# Shaping a nanobody against a UPF0102 protein

A phenylalanine on a helix marks this site on UPF0102 protein A3I58_02750, from unclassified Candidatus Peregrinibacteria. Around it lie greasy strand residues, glutamates and a lysine-bearing loop. The binder is a nanobody. All structures and effects on binding here are computed, not measured.

Target: MDKIKIGKIGESHAEQFLSSQSYEIIAKNFYCRYGEIDLIAVDFLNSRELVFVEVKTRTGDEFGEPEESVHYKKRQHILKTALHFMNISMKKAPRSWRVDVIAVKLDSQNRLKEIRHLKNIFNGN

Starting nanobody: QVQLQESGGGLVQAGGSLRLSCAASERVFRYNAAGWFRQAPGREREFLAQISASGRRTYYAESVKDRTTISRDNAKNTVYLEMNNLNADDTGIYFCAAAIYGRLSNPDEYDYWGQGTQVTVSS

Numbering runs sequentially along each chain, not by an antibody scheme. Each mutant is made from, and compared with, the current lead, initially the starting nanobody.

## 1. Binder positions 31, 57 and 104

Y31Q, R57L and L104I: good idea or bad idea for binding? Bad idea; predicted binding drops sharply. In CDR1, Tyr31 rests against target Ala27, Phe30 and Phe85, while in CDR2, Arg57 forms a salt bridge with target Glu24. CDR3's Leu104 is marginal. The mutant finds no reliable placement, perhaps for want of the ring, the charge or both.

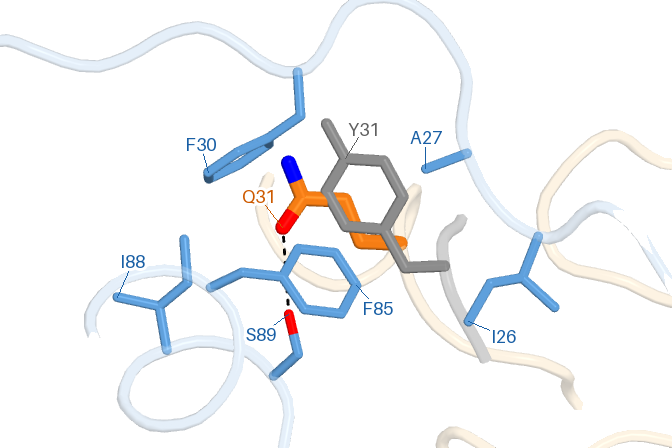
Y31Q near target Ala27, Phe30 and Phe85, with the old side chain gray, the new one orange and target residues blue. Here and below, any dashes link polar atoms that lie close in one sampled model; some don't hold up in repeat predictions, and the text doesn't count them.

## 2. Binder positions 52 and 104

Would you call S52R with L104F a gain or a loss? Seemingly a large loss, as modelled. CDR2's little Ser52 hydrogen-bonds to target Glu24. Arginine could complement that charge, yet no convincing complex forms. It may be too bulky, though Phe104 could also be responsible.

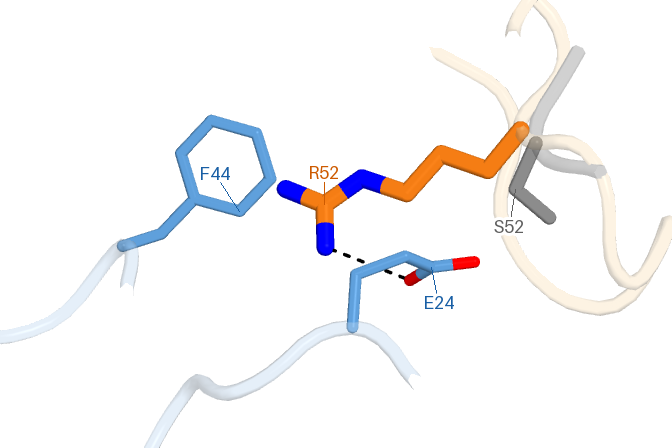
S52R near target Glu24 and Phe44.

## 3. Binder positions 52, 101 and 112

Gain, loss or no change from S52Y, Y101E and Y112T? A large predicted loss. In CDR3, Tyr101 lies against target Val42, Arg48, Met90 and Arg95, and Tyr112 against target Lys91. The mutant's position is uncertain. Charge on a partly greasy patch, crowding at 52 and the missing ring at 112 are all plausible causes.

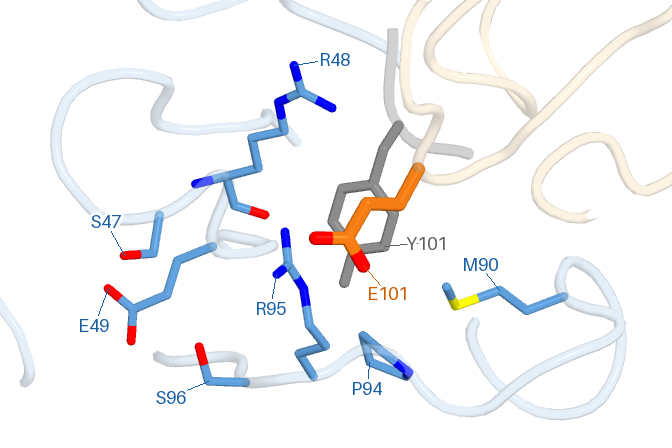
Y101E near target Arg48, Met90 and Arg95.

## 4. Binder position 31

Is Y31L a good idea? No; computed binding falls steeply. This substitution alone leaves the nanobody without a dependable fit. Leucine is hydrophobic too, so target Phe30 and Phe85 probably favor something more specific to tyrosine, such as its broad, flat shape.

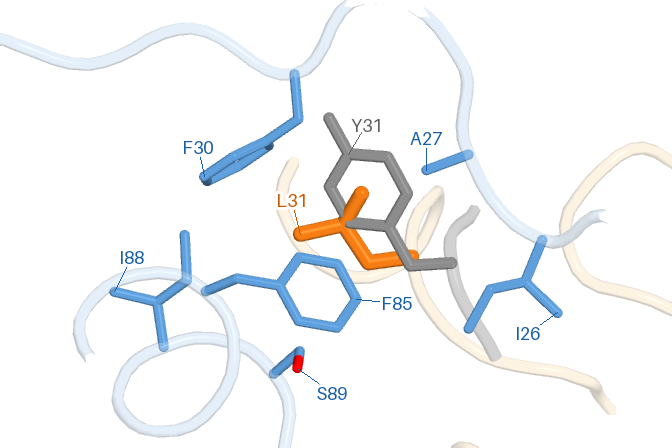
Y31L near target Ala27, Phe30 and Phe85.

## 5. Binder positions 100, 104 and 111

Do I100L, L104D and D111E make a gain or a loss? Seemingly a heavy loss in predicted binding. Within CDR3, Ile100 nestles among target Ile26, Phe85 and Met90, and Asp111 touches target Lys91. Those two substitutions preserve chemistry but alter shape, while Asp104 adds charge. No trustworthy arrangement emerges, and the causes cannot be separated.

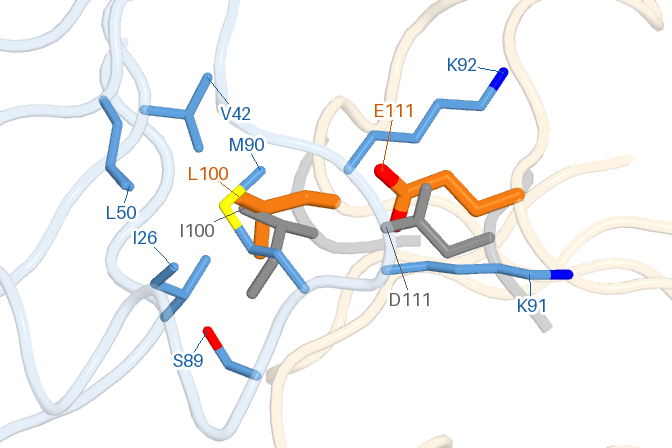
I100L and D111E near target Ile26, Met90 and Lys91.

## 6. Binder positions 31, 102 and 104

Gain, loss or no change from Y31A, G102L and L104F? Loss, and the predicted drop is large. Binder Gly102 and Leu104 only graze the target, whereas alanine strips Tyr31 of its ring. That may explain the unresolved placement, given the Y31L result.

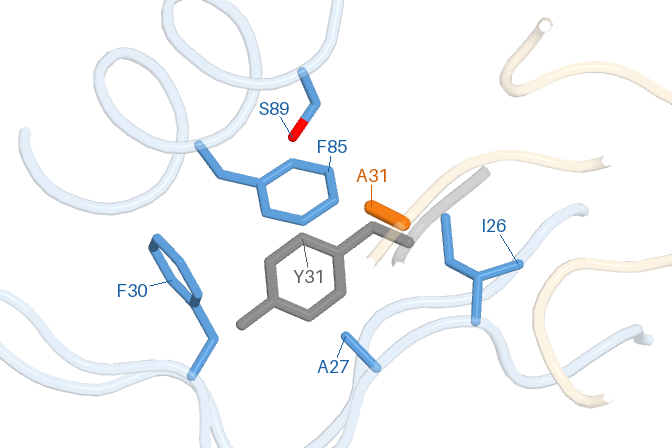
Y31A near target Ala27, Phe30 and Phe85.

## 7. Binder positions 28 and 52

V28T with S52T: good idea or bad? Good idea; predicted affinity rises. In CDR1, threonine keeps valine's branched shape and its contact with target Ile88, and adds a hydrogen bond to that residue's backbone. Thr52 still touches target Glu24, though without serine's hydrogen bond, and binder Tyr31 now reaches target Ser89. Either substitution could be helping, and both enter the current lead.

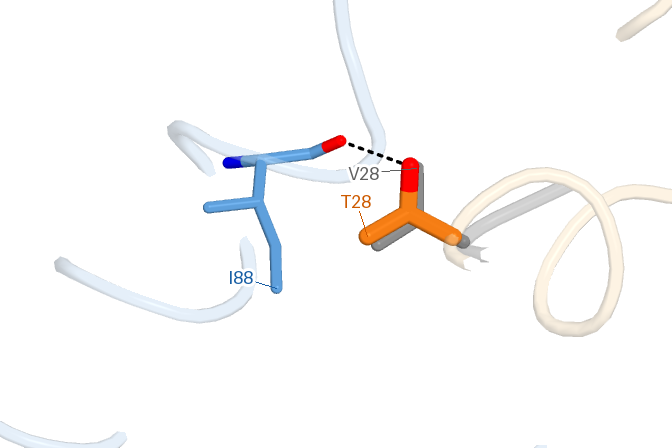
V28T beside target Ile88.

## 8. Binder positions 53, 59 and 101

Would you judge A53G, Y59F and Y101S a gain or a loss? Seemingly a large loss, by prediction. Ser101 only brushes target Val42 and Arg48 and leaves target Met90, while binder Asp108 and Asp111 lose hydrogen bonds to the target's backbone at Lys92 and Lys91. The CDR2 positions have little contact to lose, so an underfilled patch at 101 is the likeliest explanation.

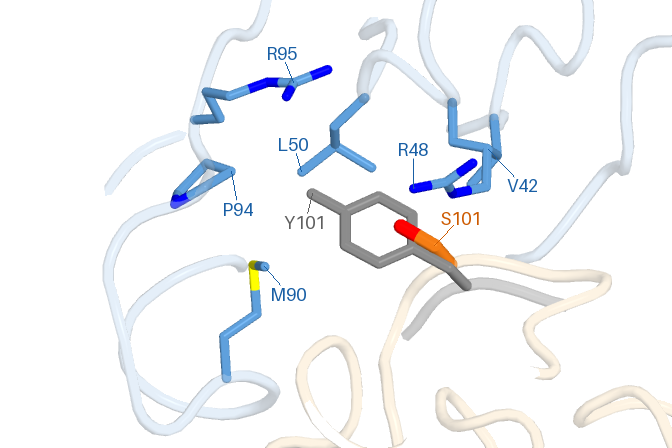
Y101S near target Val42, Arg48 and Met90.

## 9. Binder positions 108, 110 and 111

Gain, loss or no change from D108I, Y110D and D111F? A steep computed loss. Binder Asp108 and Asp111 hydrogen-bond with the target's Lys91–Lys92 loop, which Tyr110 skims. The mutant cannot be placed reliably. Hydrophobic replacements may suit this positive loop poorly, even with a new aspartate at 110.

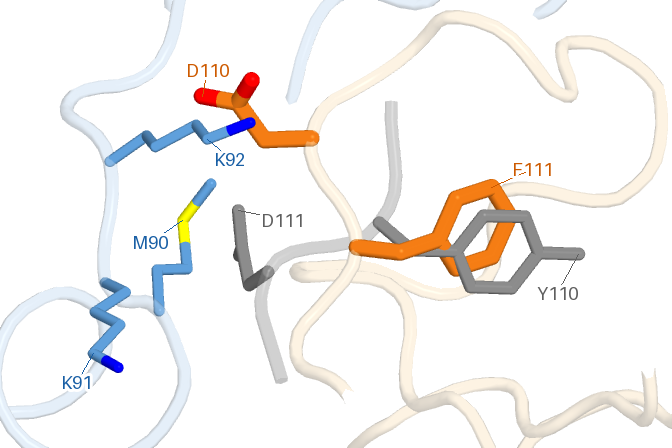
D111F and Y110D near target Lys91 and Lys92, with the mutant laid onto the current lead's pose.

## 10. Binder positions 57, 100 and 103

Are R57Y, I100Y and R103I a good idea? A bad one; modelled binding plunges. The mutant gives up the Arg57 charge facing target Glu24, enlarges Ile100 beside target Phe85 and shortens Arg103, which touches target Phe44. No clear binding mode survives; crowding at 100 is one possible reason.

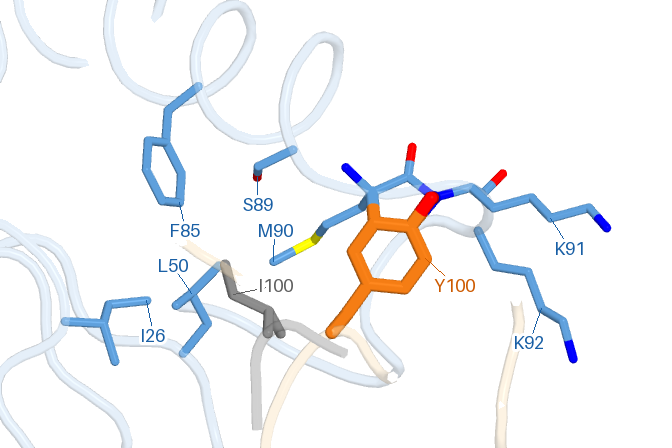
I100Y near target Ile26, Phe85 and Met90.

## 11. Binder position 101

Is Y101L a gain or a loss, in your view? Seemingly a gain in predicted affinity. Leucine keeps the contacts with target Val42 and Met90, and its backbone hydrogen-bonds to target Arg48. Elsewhere, binder Thr28 and Ile100 gain contact with target Ser89, and binder Arg103 with target Arg48. In exchange, binder Thr28 and Asn32 lose hydrogen bonds, and Ile100 leaves target Ile26.

A medium hydrophobic side chain apparently fits this patch better than tyrosine, consistent with the poor showing of the serine and glutamate mutants. Leu101 joins the current lead.

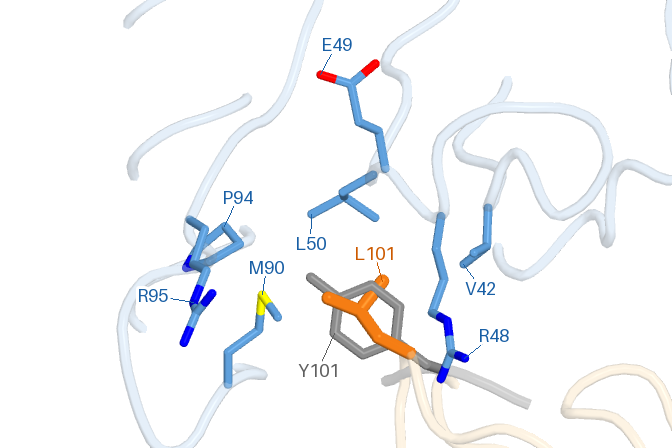
Y101L near target Val42, Arg48 and Met90.

## 12. Binder positions 52 and 53

Gain, loss or no change from T52R and A53I? A large predicted loss. Thr52 sits lightly by target Glu24, and Ala53 against target Ile26. Enlarging both leaves no credible complex, suggesting again that this part of CDR2 has little room.

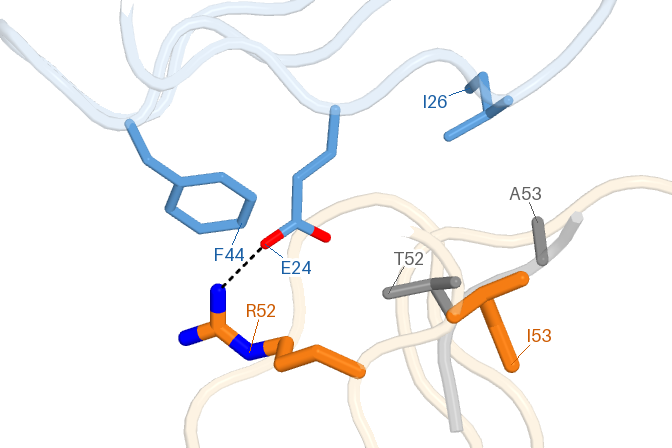
T52R and A53I near target Glu24 and Ile26.

## 13. Binder positions 57, 111 and 112

R57N, D111V and Y112W: good idea or bad? Bad; expected binding falls sharply. Arg57 reaches target Glu24 and the backbone of target Ser19, while Asp111 and Tyr112 both touch and hydrogen-bond with target Lys91. Disturbing both polar regions at once may be why the mutant has no settled position.

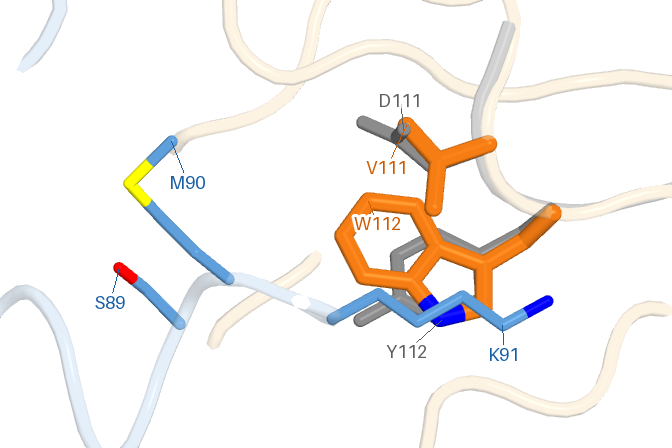
Y112W and D111V near target Met90 and Lys91, with the mutant laid onto the current lead's pose.

## 14. Binder positions 30, 32 and 102

Would you call R30K, N32Q and G102Y a gain or a loss? Seemingly a gain, as computed. In CDR1, the longer Gln32 hydrogen-bonds to the backbone of target Ser89, which asparagine only grazes. Tyr102 sets a ring against target Phe44, and binder Ile100 regains target Ile26 and Phe85. Lys30, like arginine, just skims target Ile26. All three pass into the current lead, their individual contributions unknown.

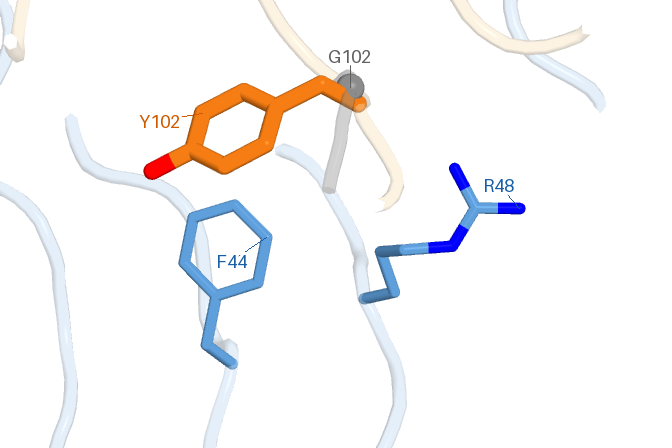
G102Y near target Phe44 and Arg48.

## 15. Binder positions 31 and 57

Gain, loss or no change from Y31F and R57L? A large modelled loss. Phe31 keeps target Ala27 and Phe85 but misses target Phe30. Leu57 trades the hydrogen bond to target Ser19 for contact with target Phe44. Despite some new contacts, binder Arg56 loses its salt bridge to target Glu15, and binder Ala53 and Ile100 leave target Ile26. The tyrosine's hydroxyl, the arginine or both may help align the interface.

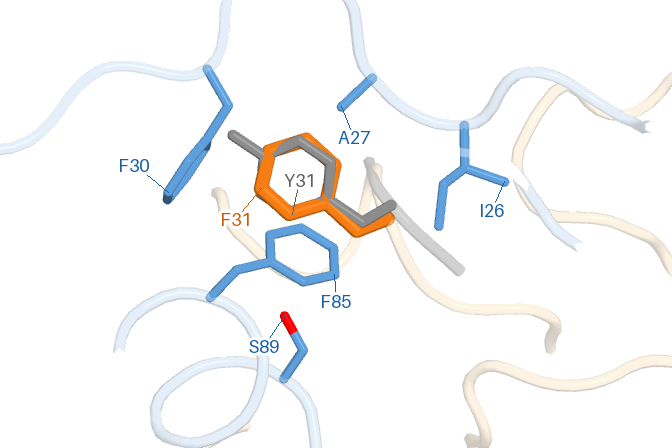
Y31F near target Ala27, Phe30 and Phe85.

## 16. Binder positions 28, 57 and 111

Are T28R, R57L and D111G a good idea? No; predicted binding drops steeply. Compact Thr28, against target Ile88 and Ser89, becomes long and charged, while the side chains facing target Ser19 and Lys91 are replaced. The resulting fit is too uncertain to single out a cause.

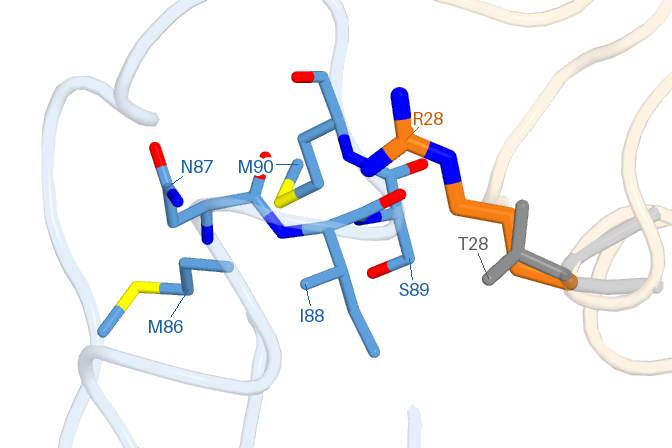
T28R near target Ile88 and Ser89, with the mutant laid onto the current lead's pose.

## 17. Binder positions 32, 102 and 104

Do Q32N, Y102G and L104Y make a gain or a loss? Seemingly a loss, though a more moderate predicted one. Asn32 no longer reaches target Ser89, Gly102 only brushes target Phe44, and binder Ile100 slips from target Ile26 and Phe85. Tyr104 makes no lasting contact. This suggests that Gln32, Tyr102 or both account for the earlier gain.

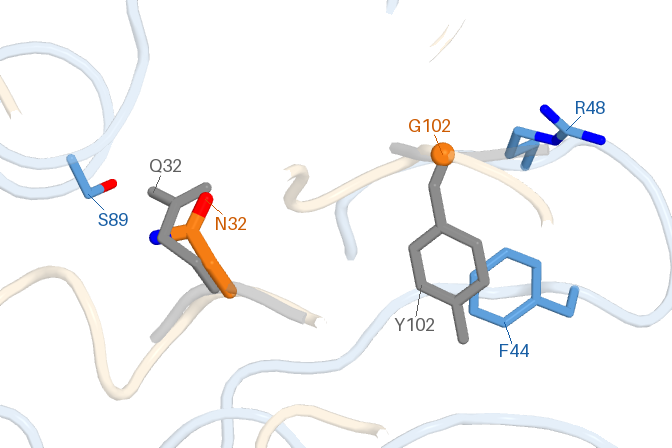
Y102G and Q32N near target Phe44, Arg48 and Ser89.

## What this target wants

The best design is mutant 14, carrying V28T, R30K, N32Q, S52T, Y101L and G102Y. It is predicted to bind far better than the start, with a confidently modelled interface.

Final nanobody: QVQLQESGGGLVQAGGSLRLSCAASERTFKYQAAGWFRQAPGREREFLAQITASGRRTYYAESVKDRTTISRDNAKNTVYLEMNNLNADDTGIYFCAAAILYRLSNPDEYDYWGQGTQVTVSS

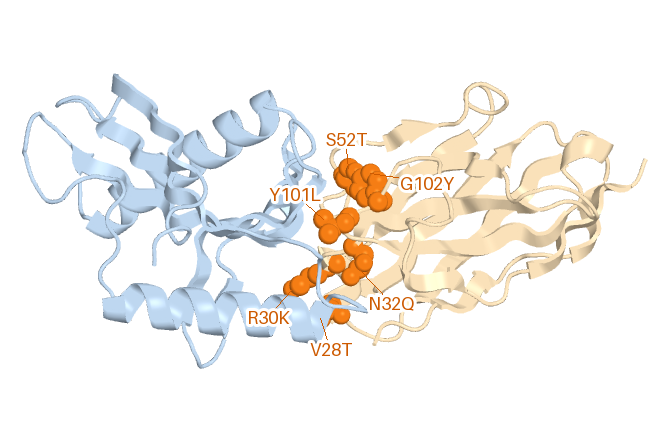
The final complex, with the target pale blue, the binder pale orange and side chains that differ from the start as orange spheres.

The predictions favor a well-fitted hydrophobic center: binder Tyr31 against target Phe30 and Phe85, Ile100 against target Ile26 and Phe85, and Leu101 against target Val42 and Met90. Single substitutions support the choices at 31 and 101; the rest is inferred from combinations and contacts.

Around that center, they favor binder Thr28 by target Ile88, Gln32 reaching the backbone of target Ser89, and a ring at 102 against target Phe44. CDR2 appears to need small residues at 52 and 53, with Arg56 and Arg57 reaching target Glu15 and Ser19. In CDR3, Glu109 pairs with target Arg48, while Asp111 and Tyr112 hold target Lys91.

The predictions argue against replacing binder Tyr31, adding bulk at 52, putting a small or acidic residue at 101, or giving up Arg57 and Asp111.